The target is the death domain of human NF-κB p105 (NFKB1).

Target sequence: QGDMKQLAEDVKLQLYKLLEIPDPDKNWATLAQKLGLGILNNAFRLSPAPSKTLMDNYEVSGGTVRELVEALRQMGYTEAIEVIQAAS

Starting nanobody, numbered sequentially: AVQLQASGGGFVQPGGSLRLSCAASGFTFSSYIMAWFRQAPGKEREFVSSVNGEGDYTLYADSVKGRFTISRDNSKNTVYLQMNSLRAEDTATYYCAAKPYKTYMDYYDYWGQGTQVTVSS

Computed backbone of the complex, before any changes:
């Protein structure tokens, strides 16, 4: 648990890369929907850094690491979960 | 061959206005998000504004909100940046860039050569 400020910057950078791939299920737009931010996907898509913009919005909204991991689990995105959990 | 040709830069006093244009060729313009970036000497390139393929969604960097307006004319394959209330810190080379709407990637496929904007008294 804990807020997003507790994730190290290098962990966040790894997550951005994992979410910016051409996979229909394992991408930032799908994550946004799982986190309740899907209505903002048009804005995220216009951003020069969609994954960072999504994650910054989530953090400012008080999102937690626990909820992020659960969303990634619902996406089946094991590699992304491992990146977060390895950083503890 | 793909080309993005930016123009409309120049010298202007603080508080003045300029309109930049970026004419595109060699790709399906309406399928691309168009964006403006700028870079001052010795600084990293920074995002300024972007617009979706249909022109009905736009995004602005906080530093330019309320002063700059992006638009596009798909019949002319051209994106515009209307820059009002210019400040010294807006001095930079302005680049237009294009990325496909359906990408999840954070890089742009095509970049223009840039046009210089200098704001000085």
């Amino acid at each position: 648990q804990g807020d997003m400020k507790q994730l190290a910057e290098d962990v966040k950078l790894q997550l951005y890369k994992l979410l910016e791939i051409p996979d229909p299920d394992k991408n930032w737009a799908t994550l946004a929907q799982k986190l309740g931010l899907g209505i903002l996907n048009n804005a995220f898509r216009l951003s020069p850094a969609p994954s960072k913009t999504l994650m910054d919005n989530y953090e400012v909204s008080g999102g937690t690491v626990r909820e992020l991991v659960e969303a990634l689990r619902q996406m089946g995105y094991t590699e992304a979960i491992e990146v977060i959990q390895a950083a503890s | 061959a793909v080309q993005l040709q930016a123009s409309g830069g120049g010298f202007v006093q603080p508080g003045g206005s300029l309109r930049l244009s970026c004419a595109a060729s060699g790709f399906t313009f309406s399928s691309y998000i168009m964006a403006w970036f700028r870079q001052a000497p010795g600084k990293e390139r920074e995002f300024v504004s972007s617009v979706n393929g249909e022109g009905d969604y736009t995004l602005y960097a906080d530093s330019v909100k309320g002063r700059f307006t992006i638009s596009r004319d798909n019949s002319k394959n051209t994106v515009y940046l209307q820059m009002n209330s210019l400040r010294a810190e807006d001095t930079a080379t302005y680049y237009c860039a294009a990325k496909p709407y359906k990408t999840y990637m954070d890089y742009y496929d095509y970049w223009g050569q840039g046009t210089q904007v200098t704001v000085s008294s």

All structures and outcomes described here are computed predictions, and none has been tested experimentally.

## Round 1: M105Q

M105, in the binder's CDR3, becomes glutamine. The starting design cannot be placed reliably on the target, so the methionine's contacts are unknown. After M105Q, the binder is predicted to bind far more tightly, and this variant becomes the parent for further substitutions. Q105 only grazes target E20 and P50. A polar side chain may suit this peripheral position better, but such light contact does not explain so large a gain.

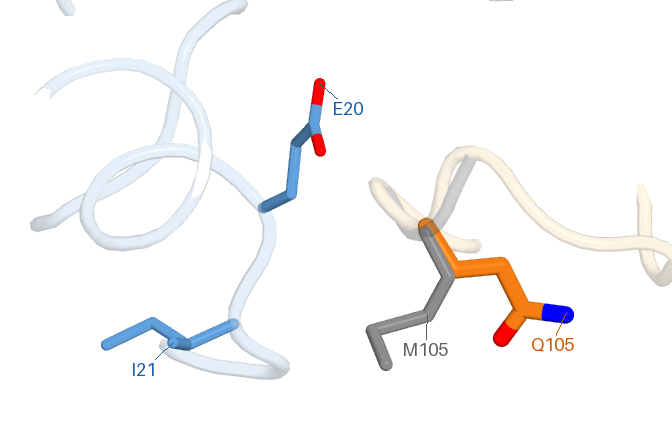
M105Q near target E20 and I21, with the old side chain in gray, the new one in orange and target residues in blue. In every panel, a dashed line is a polar contact in that particular model; some don't hold up in repeat predictions, and the text doesn't count them.

## Round 2: L59H

Binder L59, in CDR2, rests against target L46 and S47 and is replaced by histidine. The predicted interface is worse than the parent's, so leucine stays. H59 touches the same two residues, while binder N52 gains contact with L46, and binder Y57 and Y101 form hydrogen bonds to target N42. These additions do not account for the decline, although the polar imidazole may be a poorer partner for L46.

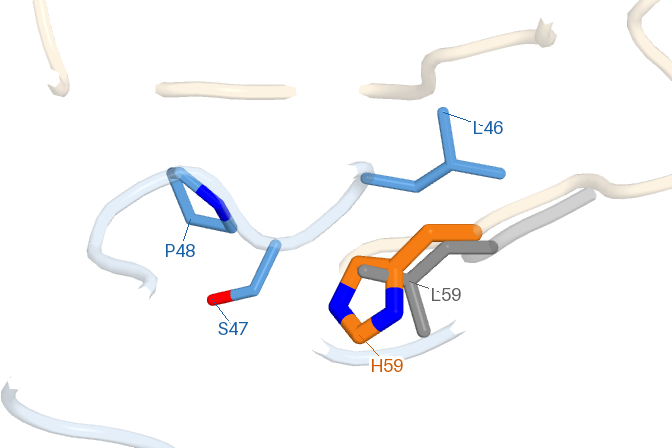
L59H beside target L46, S47 and P48.

## Round 3: I33V

In CDR1, binder I33 lies against target R45 and L46. Shortening it to valine appears, in the model, to impair binding, and the substitution is dropped. V33 keeps L46 but no longer reaches R45. The missing methyl group probably supplies packing that a new hydrogen bond from binder Y101 to target N42 cannot replace.

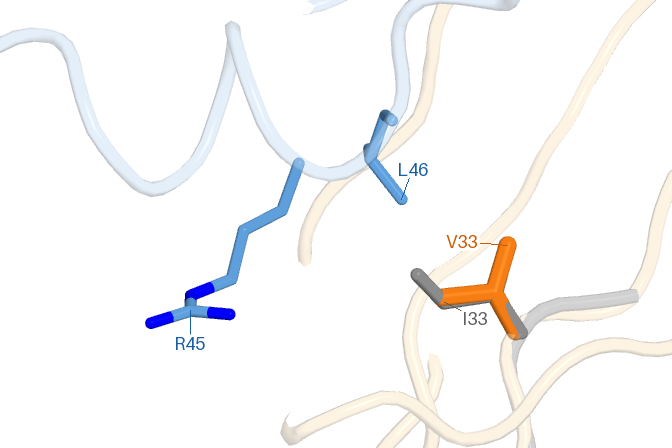
I33V beside target R45 and L46.

## Round 4: L59I

Binder L59, in contact with target L46 and S47, is exchanged for its isomer isoleucine. After L59I, the binder is expected to bind about as before, and the parent is unchanged. I59 keeps both partners, and binder S50 now touches L46. The two aliphatic side chains seem interchangeable here despite their different branching.

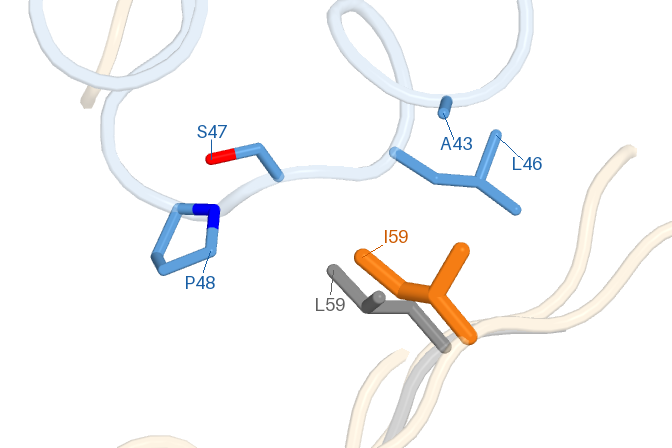
L59I with target A43, L46, S47 and P48.

## Round 5: L59Y

The same leucine, still against target L46 and S47, becomes tyrosine. The modelled interface is slightly better than the parent's, and L59Y is carried forward. Y59 retains both contacts and extends to target A43 and P48, while binder N52 meets L46. The broad ring plausibly covers more of this largely nonpolar patch, for a small benefit.

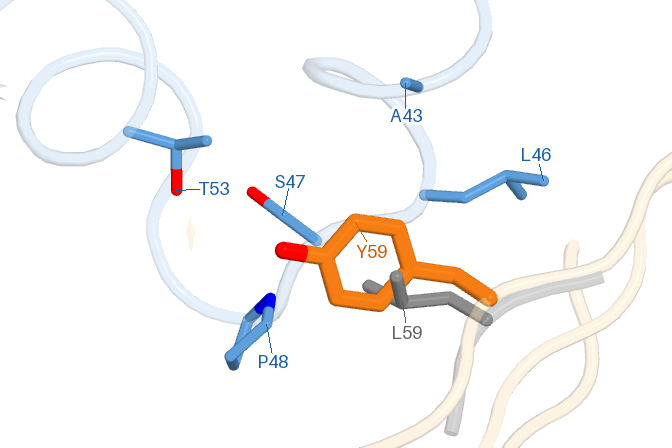
L59Y with target A43, L46, S47, P48 and T53.

## Round 6: Y57W

Tryptophan replaces binder Y57, a CDR2 residue touching target N42, A43 and L46. Following Y57W, the target is predicted to be bound about as well as by the parent, which is retained. W57 touches only N42, and binder Y101 loses its packing against target R45. The larger ring brings no evident advantage, and the contacts do not explain why these losses are tolerated.

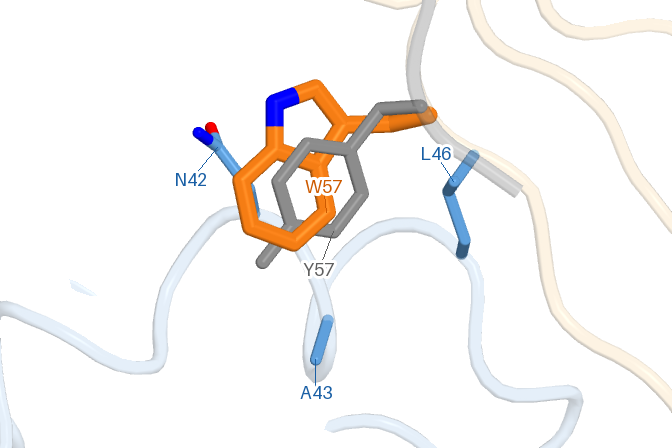
Y57W near target N42, A43 and L46.

## Round 7: D106K

Binder D106, in CDR3, sits against target E20, placing two negative charges close together. Its substitution by lysine is predicted to improve binding, and D106K joins the parent. K106 lies against target A49 and shows no salt bridge to E20. Relief of charge repulsion is therefore a likelier explanation than a new ion pair.

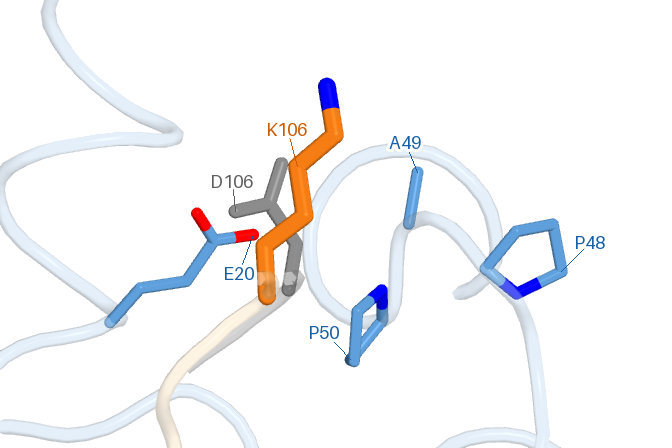
D106K with target E20, P48, A49 and P50.

## Round 8: I33V/K106Y

Binder I33, touching target R45 and L46, becomes valine, and binder K106, touching target A49, becomes tyrosine. After I33V/K106Y, the binder is expected to bind far more loosely, and neither substitution is kept.

V33 again loses R45, and Y106 contacts target E20 instead of A49. Binder Y104 loses its own contact with E20, while binder K99 gains a hydrogen bond to the R45 backbone. I33V was unfavorable alone and probably contributes. A bulky ring at 106 may also disturb CDR3, but its effect is not isolated.

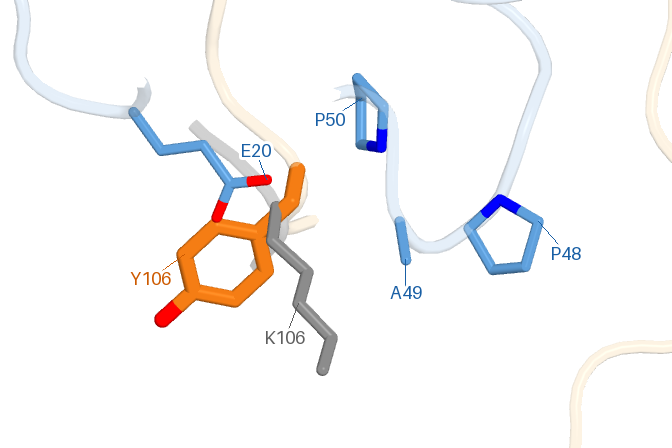
K106Y, one of the paired substitutions, with target E20, P48, A49 and P50.

## Round 9: N52V/Y59L

In the binder's CDR2, N52, which touches target L46, becomes valine, and Y59, which spans target A43, L46, S47 and P48, reverts to leucine. The computed interface is far worse than the parent's, and the pair is discarded.

V52 still meets L46, but L59 gives up A43 and P48. Binder I33 also loses L46, while binder K106 gains target P50. Since leucine and tyrosine differed only slightly in round 5, the branched valine may be disrupting the packing around L46, although it is not tested alone.

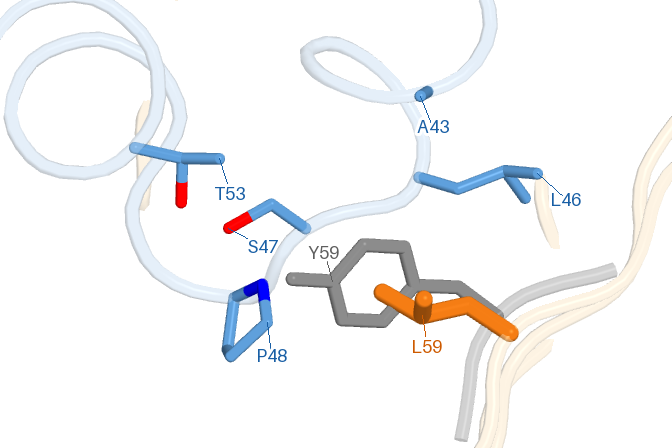
The Y59L half of N52V/Y59L, with target A43, L46, S47 and P48.

## Round 10: N52G/Y104H

Binder N52, against target L46, becomes glycine, and Y104 in CDR3 becomes histidine. The tyrosine contacts target E20, N27, W28 and A29, and its backbone forms a hydrogen bond to W28. Following N52G/Y104H, the target is predicted to be bound less well, so the parent stands.

G52 scarcely reaches L46. H104 preserves the hydrogen bond and the contacts with N27 and W28, but loses E20 and A29. Both smaller residues cover less of the target, and either could be responsible.

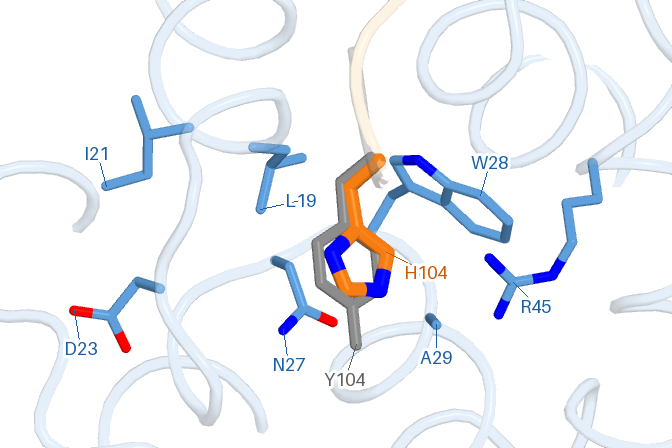
The Y104H half of N52G/Y104H, with target residues including N27, W28 and A29.

## Round 11: N52S/K102E

Serine replaces binder N52 beside target L46, and glutamate replaces K102, a CDR3 residue that only brushes target R45. In the model, N52S/K102E appears to improve binding slightly, and both substitutions enter the parent. S52 keeps L46, and E102 remains at the fringe of R45. A compact serine may fit well, or the charge reversal may suit the nearby arginine, but the pair does not separate these effects.

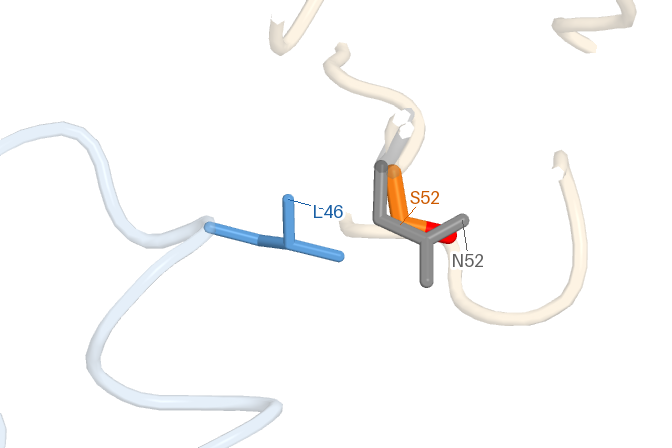
The N52S half of N52S/K102E, beside target L46.

## Round 12: E102W

Binder E102, in marginal contact with target R45, becomes tryptophan. After E102W, predicted binding is essentially unchanged, and glutamate stays. W102 likewise only skims R45, and binder Y101 loses its packing against that residue. Tolerance of such different side chains suggests that position 102 contributes little and does not require a negative charge.

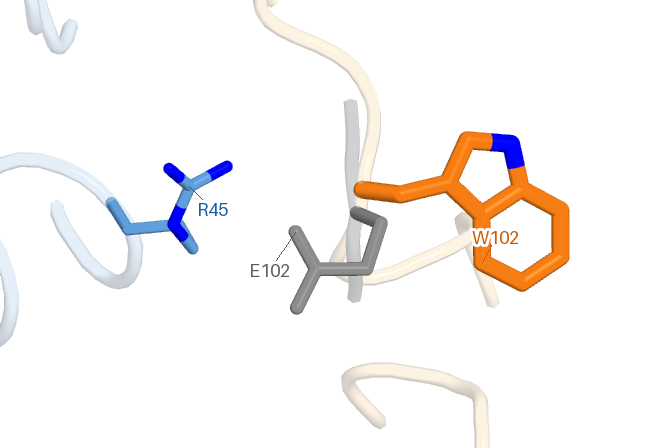
E102W near target R45.

## Round 13: Y59L

Binder Y59, covering target A43, L46, S47 and P48, returns to leucine, this time alone. The predicted interface is about equal to the parent's, and tyrosine is retained. L59 touches only L46 and S47, and binder S52 loses contact with L46. The advantage of tyrosine thus seems small at most. This points to N52V, alone or in combination, as the likelier source of the loss in round 9, although the parents differ.

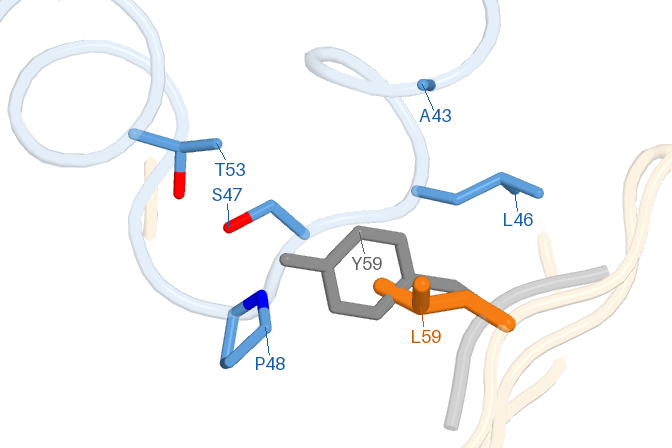
Y59L with target A43, L46, S47, P48 and T53.

## Round 14: K106F

Binder K106, which in this parent rests on target A49 and P50, becomes phenylalanine. Following K106F, the target is expected to be bound less well, so lysine stays. F106 makes only glancing contact with target E20, P48, A49 and P50, and binder S52 loses target L46. The rigid ring probably settles against this loop less readily than flexible lysine, and it also removes a positive charge from the vicinity of E20.

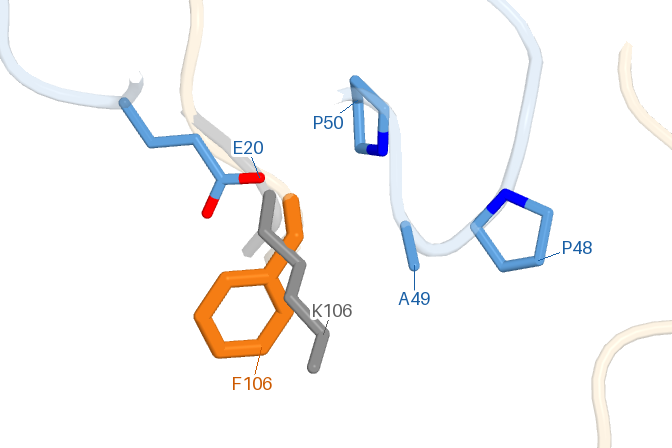
K106F with target E20, P48, A49 and P50.

## Final design and target preferences

The best design is the round 11 variant, N52S/L59Y/K102E/M105Q/D106K. It is predicted to bind far better than the start, with a confidently modelled interface.

Final sequence: AVQLQASGGGFVQPGGSLRLSCAASGFTFSSYIMAWFRQAPGKEREFVSSVSGEGDYTYYADSVKGRFTISRDNSKNTVYLQMNSLRAEDTATYYCAAKPYETYQKYYDYWGQGTQVTVSS

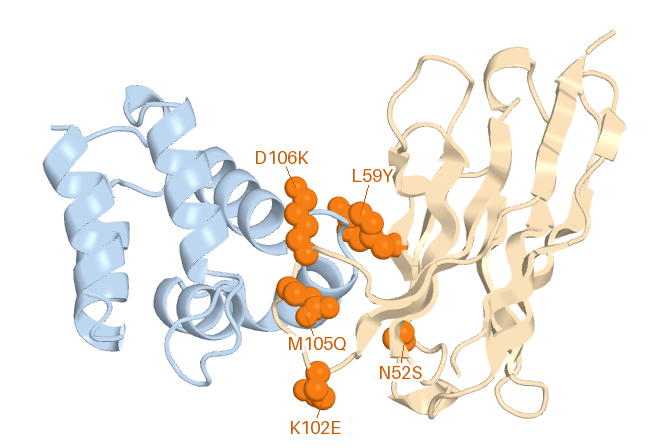
The final complex, with the target in pale blue, the binder in pale orange and side chains that differ from the start as orange spheres.

The predictions favor a binder that packs closely around target R45 and L46. Binder I33 reaches both, S52 and Y59 adjoin L46, and Y59 and framework F47 meet target P48. Hydrogen bonds run from binder Y57 and Y101 to target N42, from binder S50 to the L46 backbone, and from the backbones of binder Y101 and T103 to R45. Binder Y104 covers a second patch, formed by target E20, N27, W28 and A29.

On the binder, the clearest predicted preferences are glutamine over methionine at 105, lysine at 106 and isoleucine at 33. Position 59 accepts leucine, isoleucine or tyrosine, with at most a slight edge for tyrosine. Position 57 accepts tyrosine or tryptophan, and 102 is permissive. Paired substitutions suggest, less firmly, a small polar residue at 52 and tyrosine at 104. The predictions disfavor a shorter side chain at 33, histidine at 59, and an acidic or aromatic residue at 106, near target E20.